The target is a ribosomal protein eL8/eL30/eS12/Gadd45 domain-containing protein from Staphylococcus.

Target sequence: MTKQQIFNFLGLAMRARKVKSGEAVLLTEIKKQQAKLVILASDASENSLKNIKNKCETYNVPFRIFGTRAELGQSLGKAERVNVGVTDIGFASKLVSMIDEYSKE

Starting minibinder: MSRAERAELAARQVAELIEEFAEISTSLDGVAALRELLDEIAEKYPGFGEQVQYLRGKVDLLERKVRAARQ

The predicted pose of the binder on its target:
Amino acid sequence: MTKQQIFNFLGLAMRARKVKSGEAVLLTEIKKQQAKLVILASDASENSLKNIKNKCETYNVPFRIFGTRAELGQSLGKAERVNVGVTDIGFASKLVSMIDEYSKE
Amino acid sequence: MSRAERAELAARQVAELIEEFAEISTSLDGVAALRELLDEIAEKYPGFGEQVQYLRGKVDLLERKVRAARQ
């Protein structure tokens, strides 16, 4: 499992309209239980990471720290992104599996 | 690694991505996403026409399954 394979899958999920980004949008999706996975950039500020992590924990939404802001933005065909939310449970489960496999190796 | 070897590796990785995504996808938005990607690959890598045709067949099957499930 490579880092690029994970970004490619995320990008395809975005094309399928199953990815949201932007803090205000994402907080809404977390509260509504529509975000099934939140991916946080490794180089986001400590305050931003803490805020999103706390909301994910409050609403029982899994989260992972994976990729830099530049890498996340590039995978979606967009500018830098501090956080992204995956709104499809199947895609979210696959991405968690891929990220966790990448992290073990 | 040569330019041709890198292109072949990239094509194999994309084919695996498409197969995994198609197995999970349950929506017409997913079908459209796969077709868009295949069109881009066919344009950028004309030497992979047979593989693109094979993958289009899989996407067509996915579309039929998704449409049948929505009836």
């Amino acid at each position: 499992m490579t880092k690029q394979q994970i970004f490619n899958f995320l990008g395809l999920a975005m094309r399928a309209r199953k990815v949201k980004s932007g803090e205000a949008v994402l907080l809404t999706e977390i509260k509504k239980q529509q975000a099934k996975l939140v991916i946080l950039a490794s180089d986001a500020s400590e305050n931003s990471l803490k805020n999103i992590k706390n909301k994910c924990e409050t609403y029982n939404v899994p989260f992972r720290i994976f990729g830099t802001r530049a890498e996340l933005g590039q995978s979606l065909g967009k500018a830098e992104r501090v956080n992204v939310g995956v709104t499809d449970i199947g895609f979210a489960s696959k991405l968690v599996s891929m990220i966790d496999e990448y992290s073990k190796e | 690694m040569s330019r041709a070897e890198r292109a072949e590796l990239a094509a194999r990785q994309v084919a695996e991505l498409i197969e995994e995504f198609a197995e999970i996808s349950t929506s017409l938005d997913g079908v459209a996403a796969l077709r868009e990607l295949l069109d881009e690959i066919a344009e950028k890598y004309p030497g992979f026409g047979e593989q693109v045709q094979y993958l289009r067949g899989k996407v067509d099957l996915l579309e039929r399954k998704v449409r049948a499930a929505r009836q």

All structures here are computed, and whether a substitution strengthens, weakens or maintains binding is predicted rather than measured.

## Step 1: Position 17

The starting design is our reference, the best so far. What does Leu17Asp do in its first helix?

Result: Predicted affinity is far lower. Leu17 rests against the target's Asn8, Phe9 and Leu12, whereas the aspartate variant finds no reliable binding position. Burying a charge against this largely nonpolar patch is probably costly. Leucine stays.

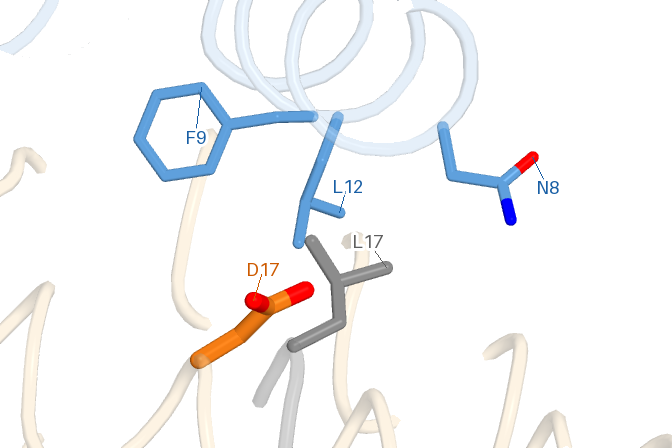
Leu17Asp overlaid on the reference pose beside Asn8, Phe9 and Leu12, with the old side chain gray, the new one orange and target residues blue. Throughout, dashed lines are the polar contacts of just the one model drawn; the text follows the consensus of the predictions, so the two can differ.

## Step 2: Position 16

And one residue earlier, what comes of Glu16Gly?

Result: The modelled interface improves greatly. Glu16 only grazes the target's Gln5, and glycine has no lasting contact, but the neighbors rearrange. The binder's Glu20 now lies against the target's Phe9 and Lys94, and Glu23 forms a salt bridge with Lys94. Meanwhile the binder's Phe21 and Ile24 leave Phe9, and Phe21 also leaves the target's Ala13.

Glycine usually destabilizes helices, but here removing the side chain may let the helix settle more favorably. This variant becomes the reference.

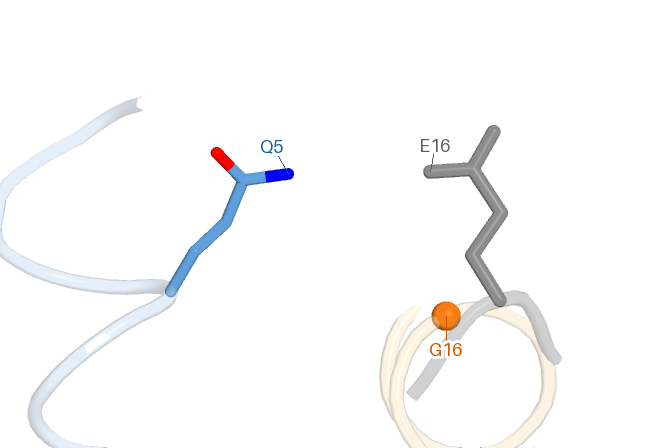
Glu16Gly near the target's Gln5.

## Step 3: Position 20

How does Glu20Leu, also in the first helix, compare?

Result: It is expected to be a stronger binder. Glu20 touches the target's Phe9, Lys94 and Met98 and pairs with the lysine's charge. Leucine gives up Lys94 but keeps Phe9 and Met98. A hydrocarbon side chain likely suits these greasy partners better, and the binder's Glu23 still serves the lysine. Leu20 joins the reference.

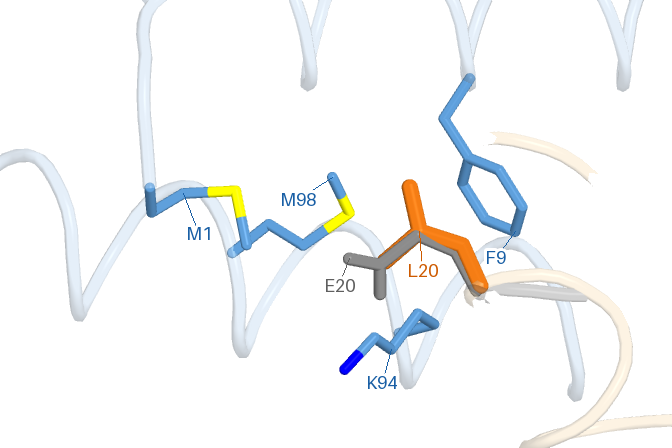
Glu20Leu with the target's Met1, Phe9, Lys94 and Met98.

## Step 4: Positions 17, 37 and 40

What happens with Leu17Asn+Leu37Glu+Glu40Asp, spanning the first two helices?

Result: The combination scores above the reference and replaces it. Asn17 retains leucine's contacts with the target's Asn8, Phe9 and Leu12 and adds hydrogen bonds to the backbone of Asn8 and Phe9. Unlike the aspartate tried earlier, its amide is neutral and can donate hydrogen bonds.

Glu37 lies against the target's Arg15 as leucine did, and Asp40 preserves the salt bridge to it. The binder's Gln13 and Ala33 also reach the target's Asn8 and Leu12, respectively, while Asp29 leaves the target's Ala16. No single substitution can be credited.

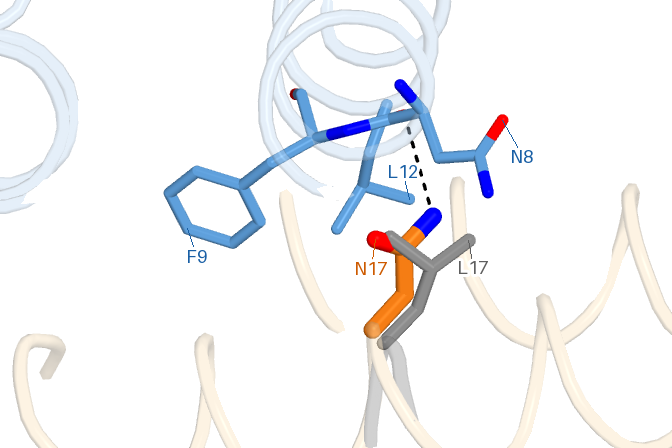
Leu17Asn with the target's Asn8, Phe9 and Leu12.

## Step 5: Positions 20, 24 and 33

What about Leu20Tyr+Ile24His+Ala33Glu, across the same helices?

Result: The modelled interface deteriorates sharply, leaving no dependable pose. In the reference, Leu20 meets the target's Phe9 and Met98, Ile24 covers Gly90, Phe91 and Lys94, and Ala33 sits against Leu12, Arg15 and Ala16. Bulkier, more polar replacements may crowd these sites, though their effects cannot be separated. None is kept.

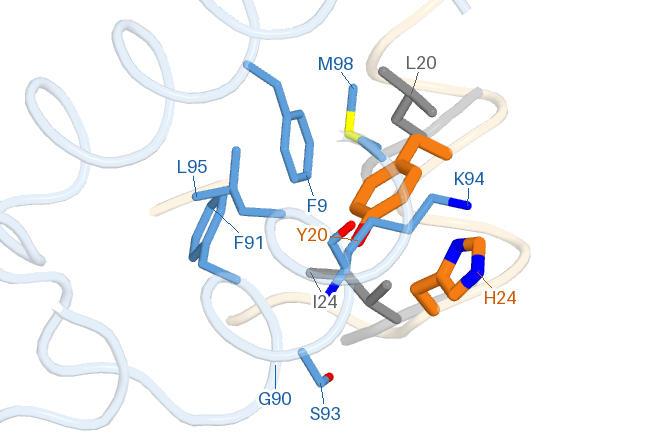
Leu20Tyr+Ile24His overlaid on the reference pose, near target residues including Phe9, Phe91, Lys94 and Met98.

## Step 6: Positions 20, 24 and 40

How does the binder fare with Leu20Met+Ile24Ala+Asp40Ser?

Result: It scores far below the reference, which stands. Met20 keeps the target's Phe9 and Met98 and adds Lys94, but Ala24 holds only Lys94, losing Gly90 and Phe91. The target's Arg15 loses its salt bridges from binder positions 40 and 36. New contacts, including a hydrogen bond from the binder's Thr26 to the target's Asp88, apparently do not compensate. Lost packing and lost charge pairing could both contribute.

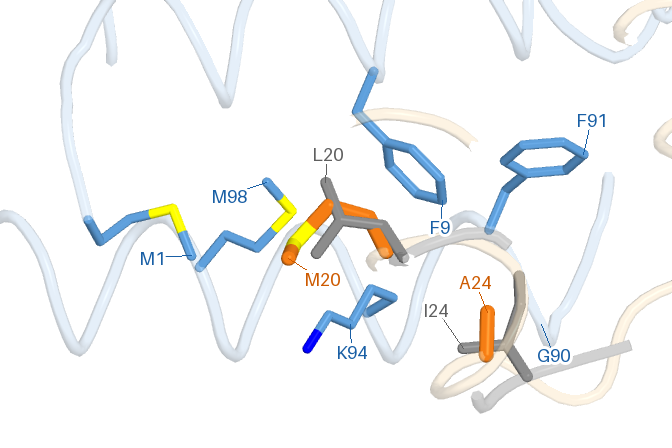
Leu20Met+Ile24Ala near target residues including Phe9, Gly90, Phe91, Lys94 and Met98.

## Step 7: Position 8

Does Glu8Arg, a charge reversal early in the first helix, matter?

Result: Predicted affinity is essentially unchanged. Neither side chain makes a stable contact with the target, which probably explains the indifference. Glu8 remains.

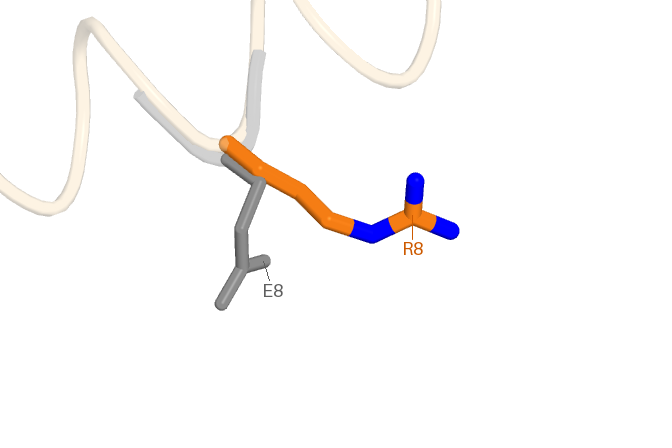
Glu8Arg, with no target residue close enough to draw.

## Step 8: Positions 17, 20 and 34

What is the effect of Asn17Gln+Leu20Ser+Leu34Met on the first two helices?

Result: The set is predicted to be severely damaging, and no trustworthy pose emerges. Glutamine's extra length could misplace the amide that bonds to the target's backbone. Serine offers little to the target's Phe9 and Met98, and methionine may fit its Leu12 differently than leucine does. Any of these could be responsible, and all are discarded.

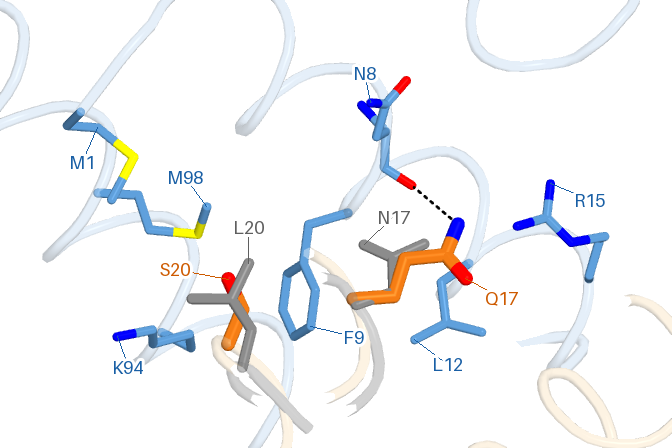
Asn17Gln+Leu20Ser near target residues including Asn8, Phe9, Leu12 and Met98.

## Step 9: Position 17

What if the only substitution is Asn17Trp?

Result: A much weaker binder is expected. Tryptophan still touches the target's Asn8, Phe9 and Leu12, but the backbone hydrogen bonds vanish, and the binder's Leu20 loses the target's Met98. Gains elsewhere include a salt bridge from the binder's Glu37 to the target's Arg15. Since leucine works here without those hydrogen bonds, the ring's bulk is probably part of the problem. Asn17 stays.

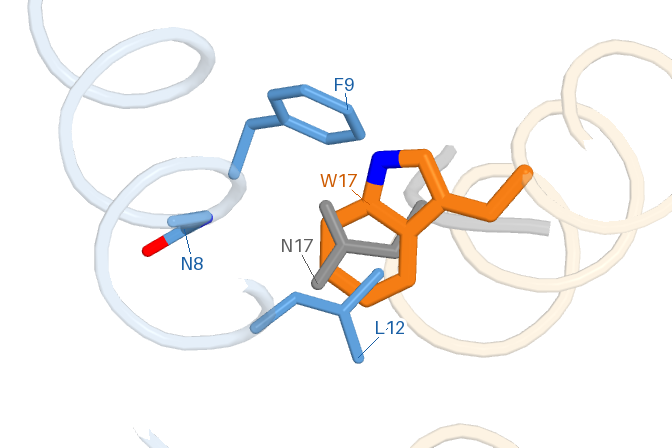
Asn17Trp with the target's Asn8, Phe9 and Leu12.

## Step 10: Position 26

How about Thr26Ser, in the loop after the first helix?

Result: It is predicted to be tolerated, with no clear gain. Neither residue engages the target consistently, so the missing methyl group seems unimportant. The reference keeps threonine.

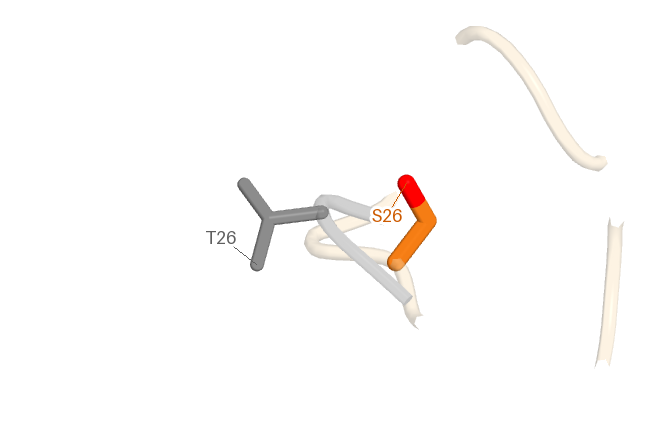
Thr26Ser, with no target residue in drawing range.

## Step 11: Position 9

What does a new charge in the first helix, Leu9Glu, bring?

Result: The variant scores level with the reference and is not adopted. Leucine and glutamate both lack steady target contacts here. The similar substitution in step 1 fell within the interface, which likely accounts for the contrast.

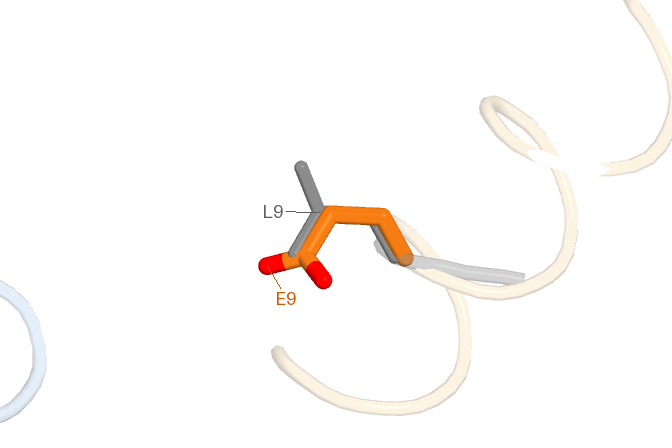
Leu9Glu, with no target residue near enough to show.

## Step 12: Position 20

Leu20Val shortens a hydrophobic side chain by one carbon. What follows?

Result: Predicted affinity is much lower, so leucine stays. Valine keeps the target's Phe9 and touches Lys94 but no longer reaches Met98. Farther off, the binder's Glu36 loses its salt bridge to the target's Arg15, and Asp29 shifts its packing from the target's Lys18 to Ala16. Both glutamate and leucine reach Met98 and fare better, suggesting that length matters here. Valine's poorer fit to helices may also count.

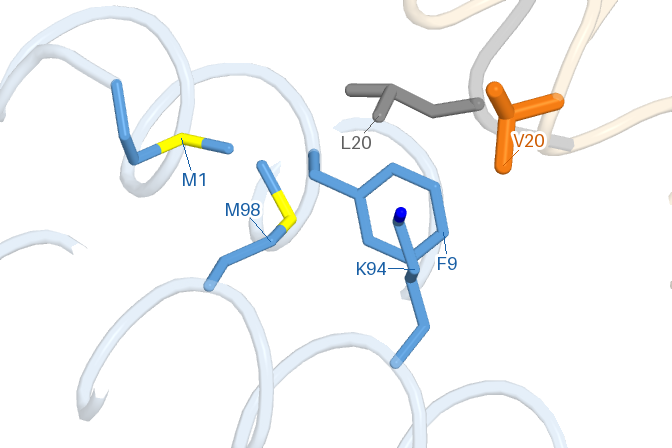
Leu20Val with the target's Met1, Phe9, Lys94 and Met98.

## Step 13: Position 41

And a similar shortening in the second helix, Ile41Val?

Result: The modelled interface is about as good as before. Neither residue holds a target contact. The binder's Asn17 loses its hydrogen bond to the target's Phe9 backbone, with no evident penalty. Ile41 is retained.

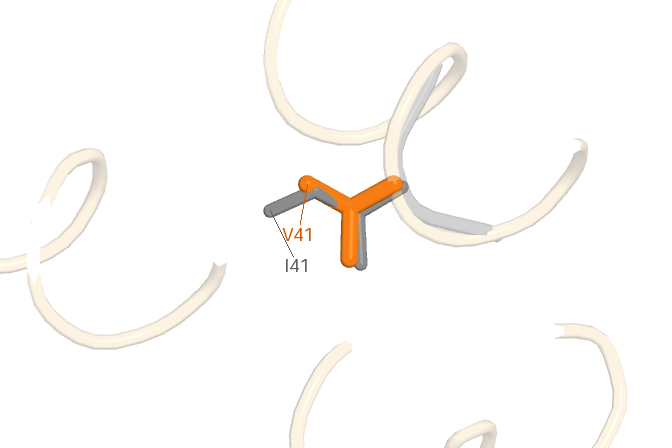
Ile41Val, with no target residue close enough to appear.

## Step 14: Positions 37, 40 and 70

What do we get from Glu37Gln+Asp40Glu+Arg70Met, in the second and third helices?

Result: Expected binding is much the same, and the reference holds. Gln37 lies against the target's Arg15 as glutamate did, and Glu40 maintains the salt bridge. Position 70 has no regular target partner either way. A charge at 37 therefore seems dispensable.

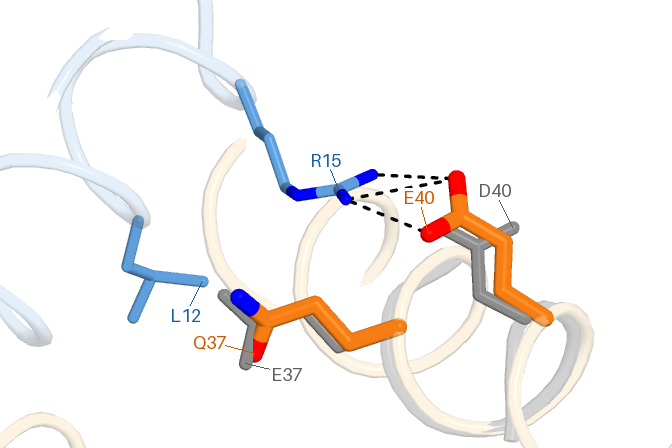
Glu37Gln+Asp40Glu with the target's Leu12 and Arg15.

## Step 15: Position 53

Does Gln53Glu in the third helix make a difference?

Result: It is predicted to be neutral and is not carried forward. Neither the amide nor the acid makes a persistent target contact. The binder's Asp29 picks up the target's Ala16, without apparent benefit.

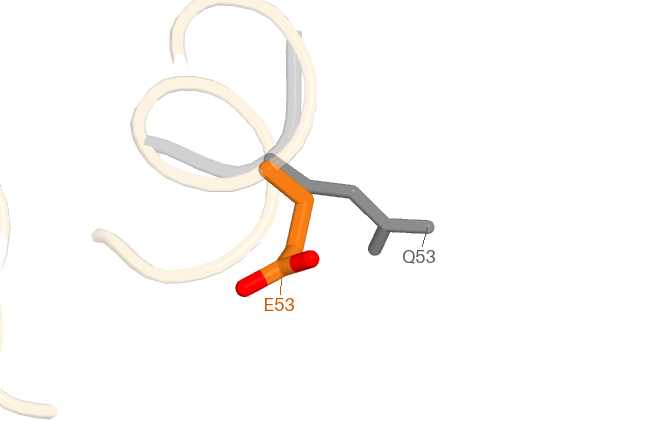
Gln53Glu, with no target residue nearby to draw.

## Step 16: Position 40

What does Asp40Glu do on its own?

Result: It scores on a par with the reference, so Asp40 stays. Either acid forms a salt bridge with the target's Arg15, whose flexible side chain can probably accommodate both lengths. This suggests that the gain in step 4 owes little to Glu40Asp.

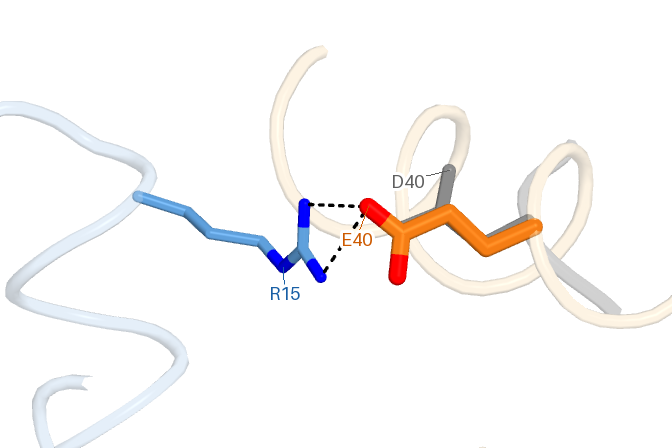
Asp40Glu with the target's Arg15.

## What the target wants

The best design is the reference from step 4, carrying Glu16Gly+Leu17Asn+Glu20Leu+Leu37Glu+Glu40Asp. It has a confidently modelled interface and is predicted to bind far more strongly than the start.

Final sequence: MSRAERAELAARQVAGNIELFAEISTSLDGVAALREELDDIAEKYPGFGEQVQYLRGKVDLLERKVRAARQ

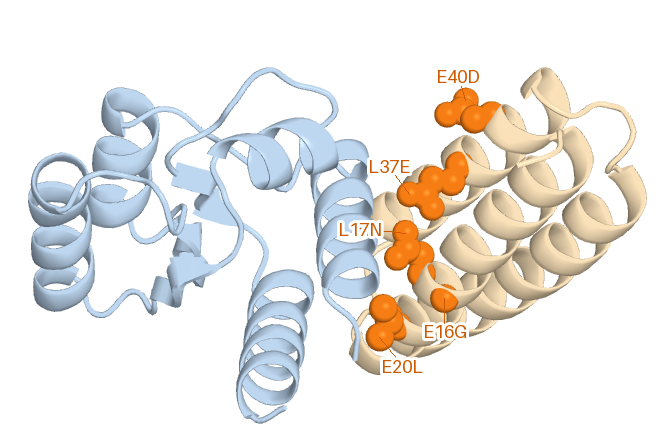
The final complex, with the target pale blue, the binder pale orange and side chains that differ from the start as orange spheres.

On the binder's first helix, the predictions favor glycine over glutamate at 16 and a compact, neutral residue at 17, where asparagine can bond to the target's backbone. Leucine at 20 spans the target's Phe9 and Met98. The binder's Phe21 and Ile24 supply hydrophobic cover for the target's Phe91, while Glu23 pairs with its Lys94.

On the second helix, the favored design sets small Ala33 and nonpolar Leu34 against the target's Leu12. Acids at 29, 36 and 40 meet the target's Lys18 and Arg15, and either acid serves at 40. Position 37 accepts glutamate or glutamine, and the substitutions tried at 8, 9, 26, 41, 53 and 70 matter little.

The predictions argue against aspartate or tryptophan at 17 and valine at 20. They also caution against shrinking Ile24, enlarging Ala33 or removing the acid at 40, although that evidence comes only from combined substitutions.